# Editing an antibody against an AsnC family transcriptional regulator

The target is an AsnC family transcriptional regulator from a Chloroflexota bacterium.

Target sequence: MRGYVLVGTDVGAARGVTKGLERIETEHCKILSVDTVTGQYDVIVQLEAASLDELGRAITEDVATINGVVSTLTCLVVNLS

Starting antibody Fv, numbered sequentially along each chain: VH: QVQLVQSGAEVKKPGSSVKVSCKASGGSISSGRISWVRQAPGQGLEWMGWISANSGNPNYAQKFQGRVIITADESSNTAYMELNSLKSEDTAVYYCAKEVFDFKGLGTHTFYGSLDIWGQGTMVTVSS VL: DIVLTQTPLSLPVSLGDQASISCRSSQSLLNRFGNTNLHWYLQKPGQSPKLLIYKVSNRYSGVPDRFSGSGSGTDFTLKISRVEAEDLGVYFCSQGLSSPPTTFGAGTKLELK

Predicted starting complex, target first:
């Protein structure tokens, strides 16, 4: 299961959050990419997990708890074919 | 549901230190942040700081900067708050409290500031 | 720091009364993602605080529908449509920001006349 998490940060925290996301080592997911972006959100992380429950644990334990994270929006990859 | 169980009441002398524990059960201490809030007798609530257990990075209220140490141990599922150089005005009930993230509602989430689950409180009395 | 001013500090009621508690913030609590981080807690005598309302108007799990929250910007209200004995205690409003530090109102004691 693959998803994108859009991450909003405190003012000036985007670089630190990006580095924190890149250093995640967890049993709940694999980090596929971390990009600092412009717009309403500040960082986009792509991750892969074995299940929806594991994805939820990764977000709540490993992503959202990084200092400087204010908000997350989770977008699951789906196949509509 | 997550439950937070704190260590027992303590009586301390001025100038000493206290370390209060907060053990989580029914869920991981790493899910969300753990805050410490105190309440002096007959008074309101005062936020002391919080920690992310995964990163080990605390954030302290300015009033307590330099006197408080907040830590977490993922292996024991326990957070700690240590307050140093105790004075009589530090007599209070000390609470740990945790924000809870409801993952079943995928979408936009804000993790900051609601304290959904509270420990039972730990009375710390500082007297000469 | 953000200051929360609660009024009244004491609210004597009879059971069955409607009750209304105000919380005013020194600055807007609306964040840039459209959430207003204003919360309400009830602390019953001898107990820990319990979350009652989060983000202005959302009732926490298990909270009866006689409790409602409203407001925007800097002005917020908690209402109890019909006070019951288990509603007595101290009500705190709180703001939840990562910076500046979290703060609480001074509390409103809901007590019998």
């Amino acid at each position: 299961m693959r998803g994108y998490v859009l991450v909003g940060t405190d003012v000036g925290a985007a670089r630190g959050v990006t580095k924190g996301l890149e250093r995640i080592e967890t049993e709940h997911c694999k980090i596929l990419s971390v990009d600092t972006v412009t717009g309403q959100y500040d960082v986009i992380v792509q991750l892969e997990a074995a299940s929806l429950d594991e994805l939820g644990r990764a977000i709540t334990e490993d992503v959202a708890t990084i200092n400087g994270v204010v908000s997350t929006l989770t977008c699951l990859v789906v196949n509509l074919s | 549901q997550v439950q937070l169980v704190q260590s027992g009441a303590e009586v301390k002398k001025p100038g000493s230190s206290v370390k209060v524990s907060c053990k989580a059960s029914g869920g991981s201490i790493s899910s969300g942040r753990i805050s410490w809030v105190r309440q002096a007798p007959g008074q309101g609530l005062e936020w002391m700081g919080w920690i992310s257990a995964n990163s080990g990075n605390p954030n302290y209220a300015q009033k307590f900067q330099g006197r408080v140490i907040i830590t977490a141990d993922e292996s024991s599922n326990t957070a700690y708050m240590e307050l140093n150089s105790l004075k009589s005005e530090d007599t209070a009930v000390y609470y740990c409290a945790k924000e809870v993230f409801d993952f079943k509602g995928l979408g936009t989430h804000t993790f900051y500031g609601s304290l959904d689950i509270w420990g039972q409180g730990t009375m710390v009395t500082v007297s000469s | 720091d953000i200051v929360l001013t609660q009024t009244p500090l004491s609210l004597p009621v009879s059971l069955g009364d409607q009750a209304s508690i105000s919380c005013r913030s020194s600055q807007s609590l609306l964040n840039r993602f459209g959430n207003t981080n204003l919360h309400w807690y009830l602390q019953k005598p001898g107990q820990s605080p319990k979350l009652l309302i989060y983000k202005v108007s959302n009732r926490y799990s298990g909270v009866p529908d006689r409790f409602s929250g409203s407001g925007s910007g800097t002005d917020f209200t908690l209402k109890i449509s019909r006070v019951e004995a288990e509603d007595l205690g101290v009500y705190f409003c709180s703001q939840g920001l990562s910076s500046p530090p979290t703060t609480f109102g001074a509390g409103t004691k809901l007590e019998l006349k």

All structures and outcomes here are computed, not measured, with each effect judged by comparing predicted interfaces.

## Heavy-chain N54A + Y112F + light-chain F33K

The starting antibody has no reliable pose, so its contacts are unknown. What comes of trimming two polar side chains and adding a charge?

Result: Predicted binding is weaker. There is still no pose to explain why, and the starting design stays.

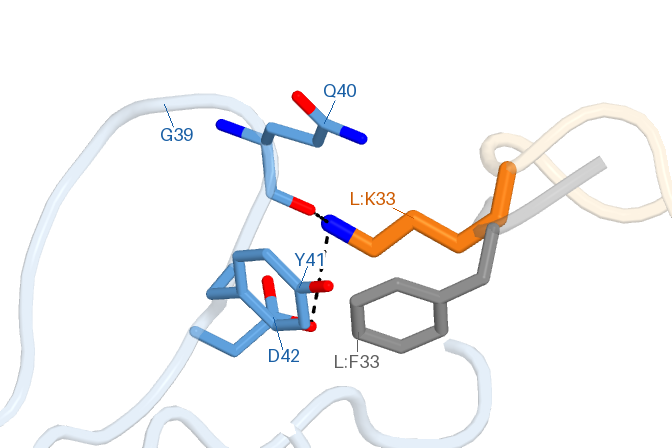
Light-chain F33K near target Gln40, Tyr41 and Asp42, with the old binder laid onto the new pose (old side chain gray, new orange, target blue). Throughout, dashed lines are the polar contacts of just the one model drawn; only those that persist from model to model count as bonds in the text.

## Heavy-chain G32M + S55G + Y112W

Again, the old residues have no known partners. What if two positions grow while another loses its side chain?

Result: Computed binding goes down. The pose remains uncertain, and the edits are dropped.

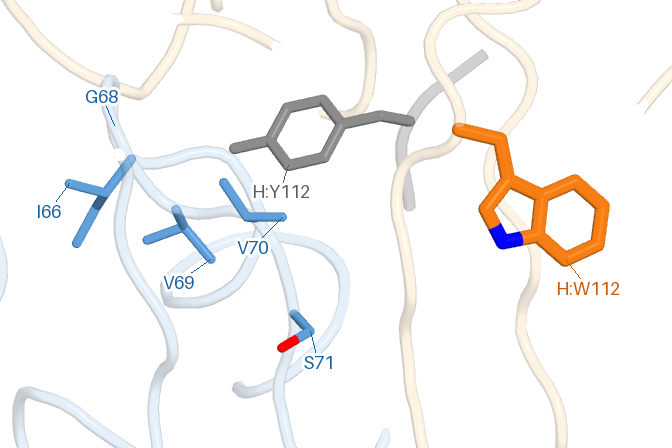
Heavy-chain Y112W with target Val69, Val70 and Ser71.

## Heavy-chain R33L + N57T + Y112M

None of these residues can yet be placed against the target. How does a less polar set fare?

Result: Predicted binding is about the same. No dependable pose appears, so the starting design remains the best so far.

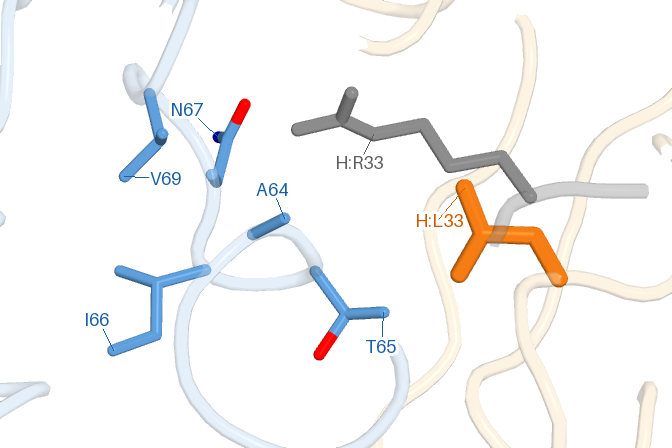
Heavy-chain R33L with target Thr65, Ile66 and Asn67.

## Heavy-chain N54S + Y112W

Asn54 and Tyr112 likewise lack established contacts. What happens when one shrinks and the other grows?

Result: This design is expected to be a stronger binder, and both edits are kept. A pose emerges in which Ser54 hydrogen-bonds to target Asp62 and the backbone of Glu61, while Trp112 makes no consistent contact. A short hydroxyl plausibly suits this acidic patch, though tryptophan could help indirectly.

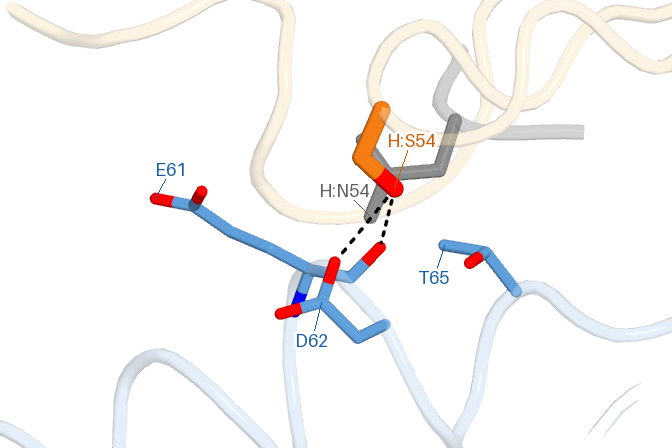
Heavy-chain N54S with target Glu61, Asp62 and Thr65.

## Heavy-chain S31Y

Ser31 grazes target Thr60 and Glu61. What does an aromatic ring do here?

Result: Predicted binding is much weaker, and the pose becomes unreliable. Tyrosine may be too bulky beside the target helix, so serine stays.

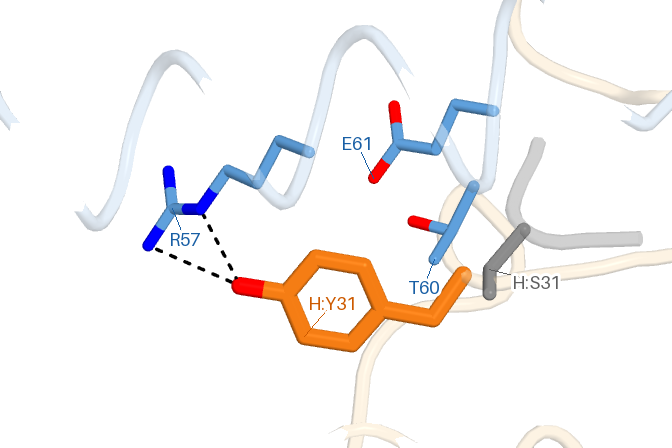
Heavy-chain S31Y with target Arg57, Thr60 and Glu61.

## Heavy-chain F101L + H109V + F111P

In CDR-H3, Phe101 rests on target Thr60 and Ala64, and His109 pairs its backbone with Thr72. Phe111 covers Ala64 and Val69 through Thr72, with a backbone hydrogen bond to Val70. How do smaller, nonaromatic residues compare?

Result: Computed binding goes up, making this the best design so far. Leu101 keeps Thr60, Val109 adds packing on Ile59 and further hydrogen bonding to Thr72, and Pro111 rests on Val70. Although Pro111 forgoes the backbone bond and heavy-chain Leu106 leaves target Leu76, compact residues may seat the loop better against the target strand.

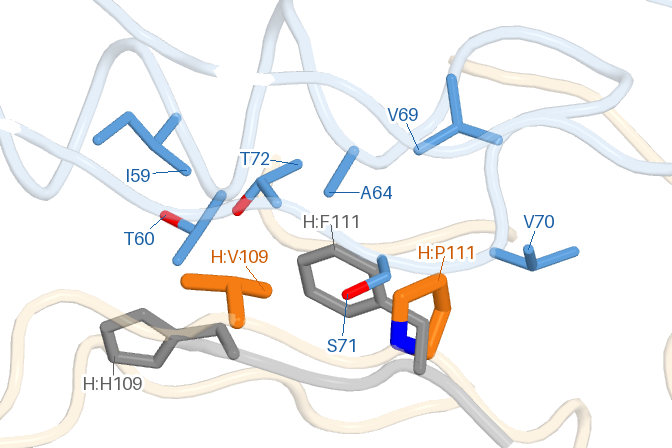
Heavy-chain F111P + H109V with target Ile59, Val70 and Thr72.

## Heavy-chain N57E

Asn57, in CDR-H2, has no consistent target partner. What does a negative charge change?

Result: Predicted binding is stronger, and the edit carries forward. Glu57 only brushes target Arg23, and heavy-chain Ser54 loses its bond to Glu61. Charge attraction may contribute, but these contacts do not really explain the gain.

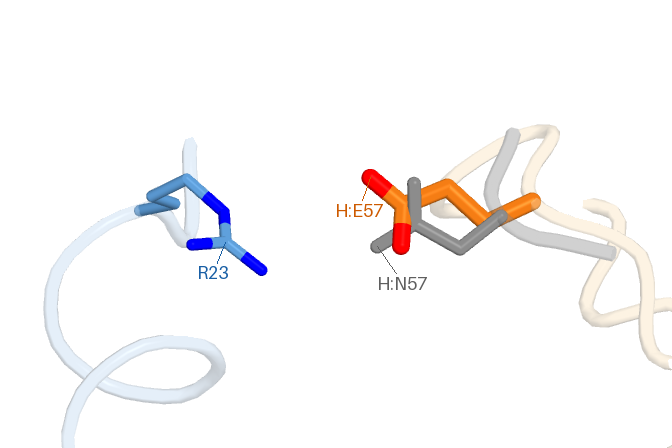
Heavy-chain N57E with target Arg23.

## Heavy-chain S31K + T108F + light-chain S99N

Heavy-chain Ser31 skims target Thr60 and Glu61, and Thr108 lies against Leu73. Light-chain Ser99 lightly meets Asp10 and Gly68. What if all three grow?

Result: The design is expected to be a weaker binder and is set aside. Lys31 packs against Thr60, Phe108 stays on Leu73, and Asn99 grazes Asp10. The extra bulk finds no new partners, though no single cause stands out.

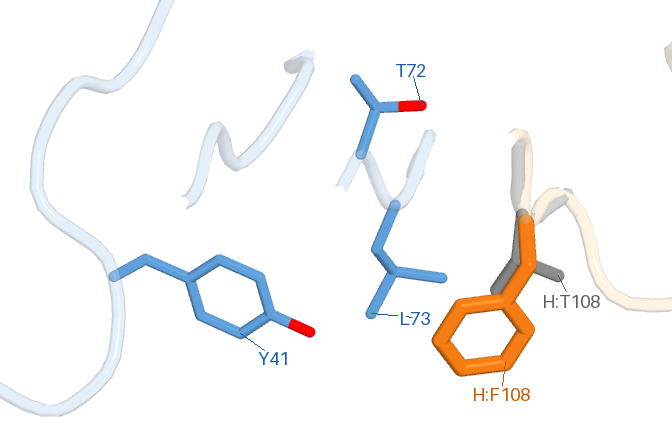
Heavy-chain T108F with target Tyr41, Thr72 and Leu73.

## Heavy-chain S52A + T110E + light-chain G96A

Heavy-chain Ser52 packs against and hydrogen-bonds to target Thr65, while Thr110 brushes Val70 and Ser71. Light-chain Gly96 has no regular contact. What follows from two alanines and a glutamate?

Result: Computed binding rises, giving a new best design so far. Ala52 still sits on Thr65, Glu110 packs against and hydrogen-bonds to Ser71, and Ala96 has no lasting contact. Glutamate's longer reach may outweigh the lost serine bond, but the edits cannot be separated.

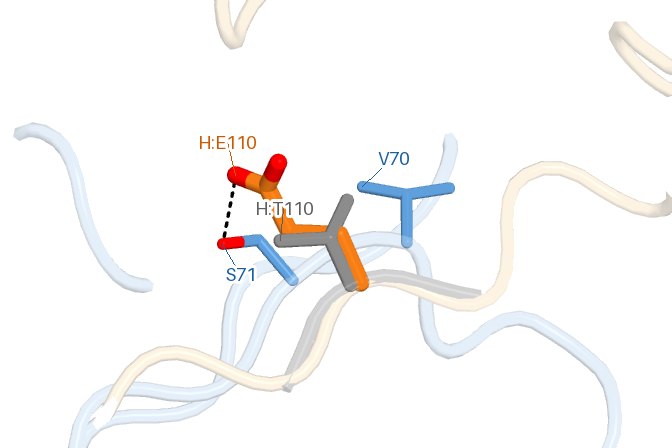
Heavy-chain T110E with target Val70 and Ser71.

## Heavy-chain S31L + G107P + E110P

Ser31 lies lightly against target Thr60 and Glu61, Gly107 pairs its backbone with Thr74, and Glu110 bonds to Ser71. How does the interface respond to a leucine and two prolines?

Result: Predicted binding is far weaker, and the edits are discarded. Leu31 still makes only glancing contact, but the pose shifts and the Thr74 and Ser71 bonds disappear, along with heavy-chain bonds to Thr60 and Asp62. Proline is rigid and lacks a backbone NH, which probably disrupts pairing with the strand.

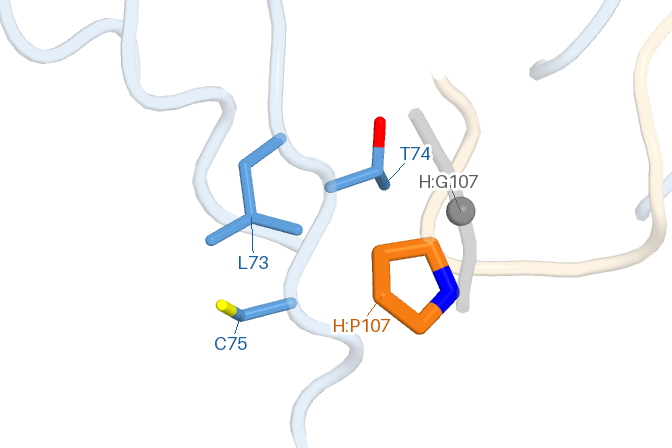
Heavy-chain G107P with target Leu73, Thr74 and Cys75.

## Heavy-chain G32F + P58R + light-chain S98A

Heavy-chain Gly32 forms a backbone hydrogen bond with target Thr60, and Pro58 grazes Asn67. Light-chain Ser98 grazes Asp10. What do two large side chains and a trimmed serine bring?

Result: Computed binding falls sharply, so none is kept. Arg58 bonds to Asn67 through backbone and Ala98 packs on Asp10, but Phe32 loses the target and heavy-chain Trp50 loses its Asn67 bond. Glycine may be what lets CDR-H1 approach the helix closely.

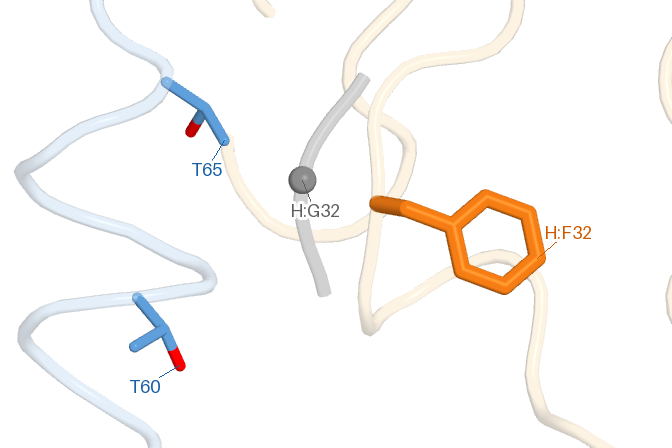
Heavy-chain G32F with target Thr60 and Thr65.

## Heavy-chain A52S + S54N + P58A

Ala52 rests on target Thr65, Ser54 bonds to Asp62, and Pro58 brushes Asn67. What happens when two starting residues return and the proline goes?

Result: This is expected to be a much weaker binder, and it is dropped. Yet Ser52 regains its Thr65 bond, Asn54 bonds to both Glu61 and Asp62, and Ala58 still brushes Asn67. The contacts do not account for the loss, and additional hydrogen bonds evidently guarantee nothing.

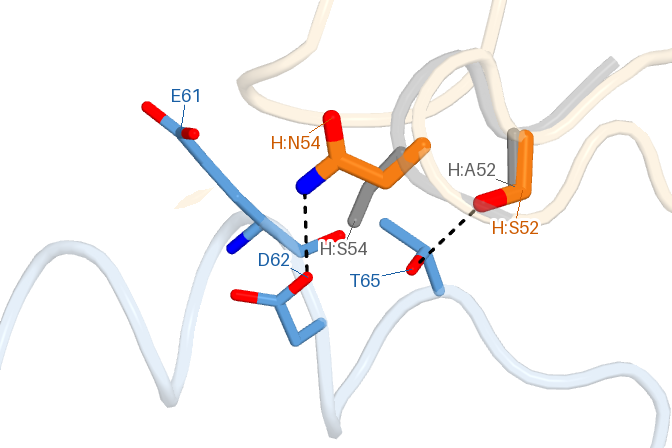
Heavy-chain S54N + A52S with target Glu61, Asp62 and Thr65.

## Heavy-chain F103L + G107Q + V109Y

Phe103 lies on target Gly56 and Ile59, and Gly107 pairs with Thr74. Val109 touches Ile59 and Thr60 while bonding to Thr72. How does redistributing bulk along CDR-H3 play out?

Result: Predicted binding drops steeply, leaving the best design so far unchanged. The backbone bonds survive, but Leu103 trades Ile59 for Thr60 and Tyr109 trades Thr60 for Ala64. A poorer fit against the helix is a plausible cause.

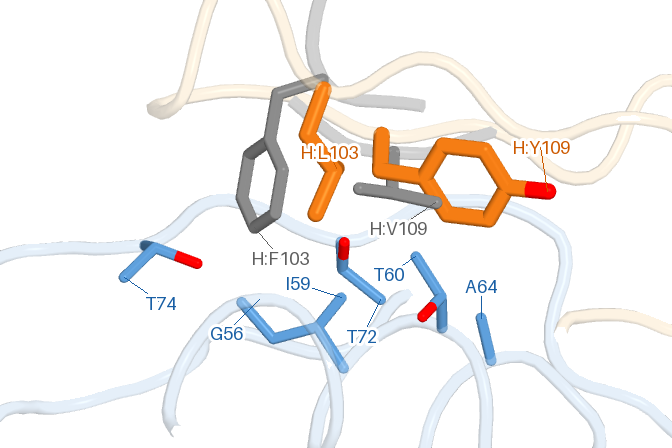
Heavy-chain V109Y + F103L with target Gly56, Ile59, Thr60 and Ala64.

## Heavy-chain L101F + V109H

Leu101 and Val109 both meet target Thr60, and Val109 also engages Ile59 and Thr72. What if both revert while Pro111 stays?

Result: Computed binding goes down, so leucine and valine remain. Phe101 reaches Ala64 again, while His109 retains Ile59 and Thr72 but loses Thr60. This suggests that the smaller pair is useful in its own right, without showing which member matters more.

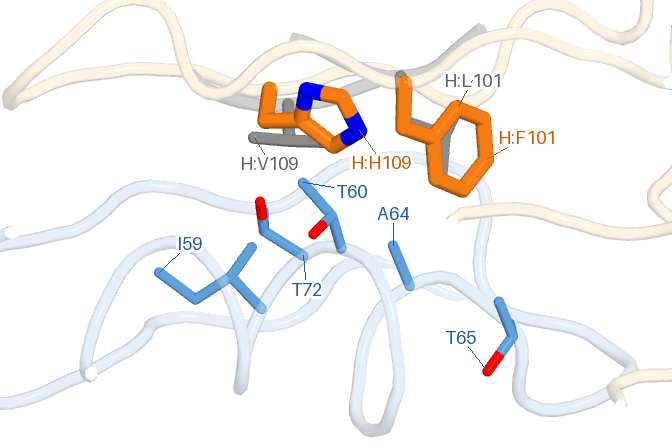
Heavy-chain V109H + L101F with target Ile59, Thr60, Ala64 and Thr72.

## Heavy-chain R33V + light-chain R32L

Heavy-chain Arg33 leans on target Thr65. Light-chain Arg32 forms a salt bridge with Asp42 and bonds to the backbone of Thr9 and Gln40. What if both become hydrophobic?

Result: Predicted binding is much weaker, with no trustworthy pose, and both arginines stay. Leucine can supply neither the charge nor the side-chain hydrogen bonds, a likely cause, although the heavy-chain edit may also contribute.

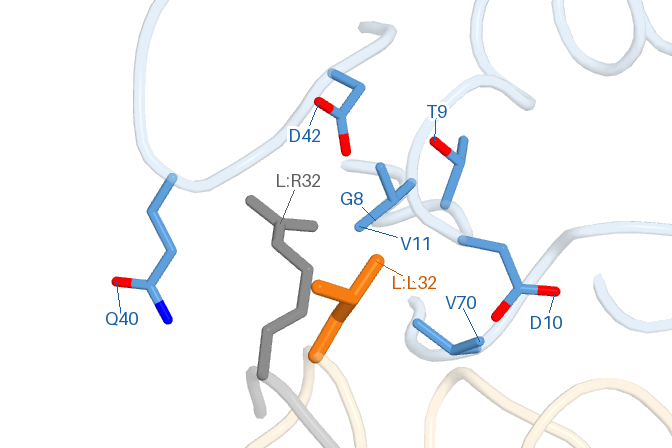
Light-chain R32L with target Thr9, Gln40 and Asp42, the variant laid onto the earlier design's pose.

## Heavy-chain A52N + light-chain N31L + S98M

Heavy-chain Ala52 sits on target Thr65, while light-chain Asn31 and Ser98 skim Val70 and Asp10, respectively. How do an amide and two hydrophobic side chains fare?

Result: Computed binding falls a long way, and the edits are left behind. Asn52 bonds to Thr65, but Leu31 and Met98 make no sustained contact. Heavy-chain Trp50 and Glu110 and light-chain Arg32 lose bonds to Asn67, Ser71 and Gln40, suggesting that the changes unsettle neighboring loops.

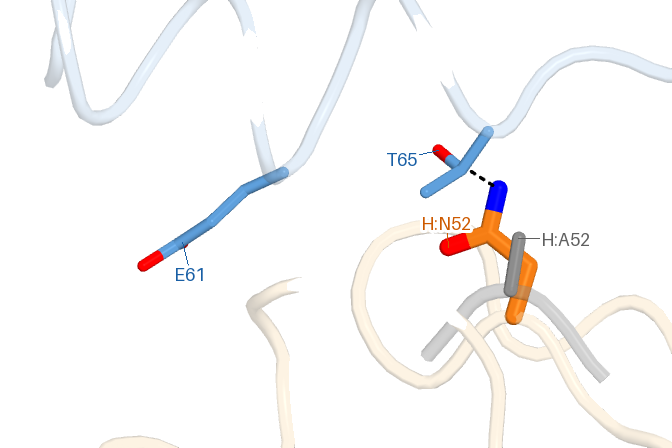
Heavy-chain A52N with target Glu61 and Thr65.

## Heavy-chain G32L + A52V + light-chain F33M

Heavy-chain Gly32 bonds to target Thr60, and Ala52 touches Thr65. Light-chain Phe33 nestles among Gly8, Gln40, Tyr41, Val70 and Ser71. What do aliphatic replacements do?

Result: The design is expected to be a far weaker binder and is not kept. Its pose is too uncertain to read, but crowding near the helix and loss of the flat aromatic ring are both possible causes.

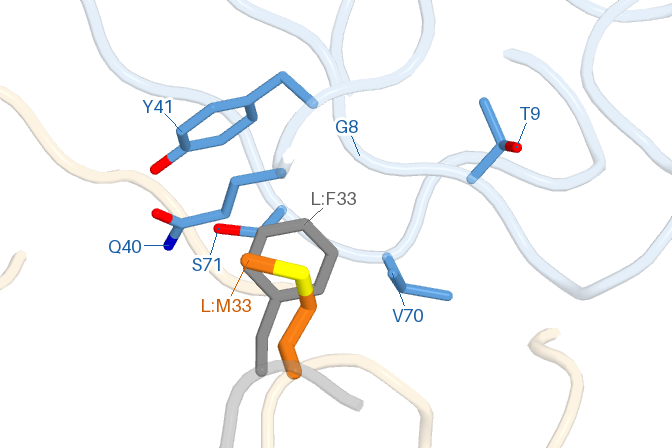
Light-chain F33M with target Gly8, Gln40, Tyr41, Val70 and Ser71.

## The best design overall

The best design carries heavy-chain S52A + N54S + N57E + F101L + H109V + T110E + F111P + Y112W and light-chain G96A. Its predicted binding is much stronger than at the start, with moderate confidence in the interface.

Final sequence: VH: QVQLVQSGAEVKKPGSSVKVSCKASGGSISSGRISWVRQAPGQGLEWMGWIAASSGEPNYAQKFQGRVIITADESSNTAYMELNSLKSEDTAVYYCAKEVLDFKGLGTVEPWGSLDIWGQGTMVTVSS VL: DIVLTQTPLSLPVSLGDQASISCRSSQSLLNRFGNTNLHWYLQKPGQSPKLLIYKVSNRYSGVPDRFSGSGSGTDFTLKISRVEAEDLGVYFCSQALSSPPTTFGAGTKLELK

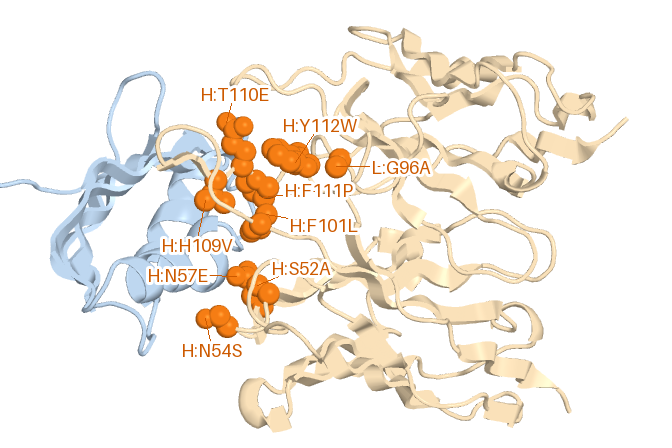
The final complex, with the target pale blue, the binder pale orange and side chains that differ from the start as orange spheres.

## What this target wants

Along the target strand from Val70 to Thr74, the predictions favor backbone pairing through heavy-chain Gly107 and Val109, with Glu110 reaching Ser71 and Pro111 resting on Val69 and Val70. On the helix at Gly56, Ile59 and Thr60, they favor hydrophobic cover from heavy-chain Phe103 and the smaller Leu101 and Val109.

Around target Thr60 to Thr65, small heavy-chain residues do best: Ser31, Gly32, Ala52 and Ser54, whose hydroxyl meets Asp62. Heavy-chain Arg33 also lies on Thr65, while Trp50 and Glu57 hydrogen-bond to Asn67 in the final model. On the light chain, the predictions favor keeping positively charged Arg32 opposite target Asp42 and aromatic Phe33 against Tyr41 and Val70.

They disfavor bulk at heavy-chain positions 31, 32 and 52, proline at 107 and 110, rings at 109, and removal of the light-chain arginine or phenylalanine. Most of these lessons come from combined edits, so they are firmer for groups of residues than for any one position.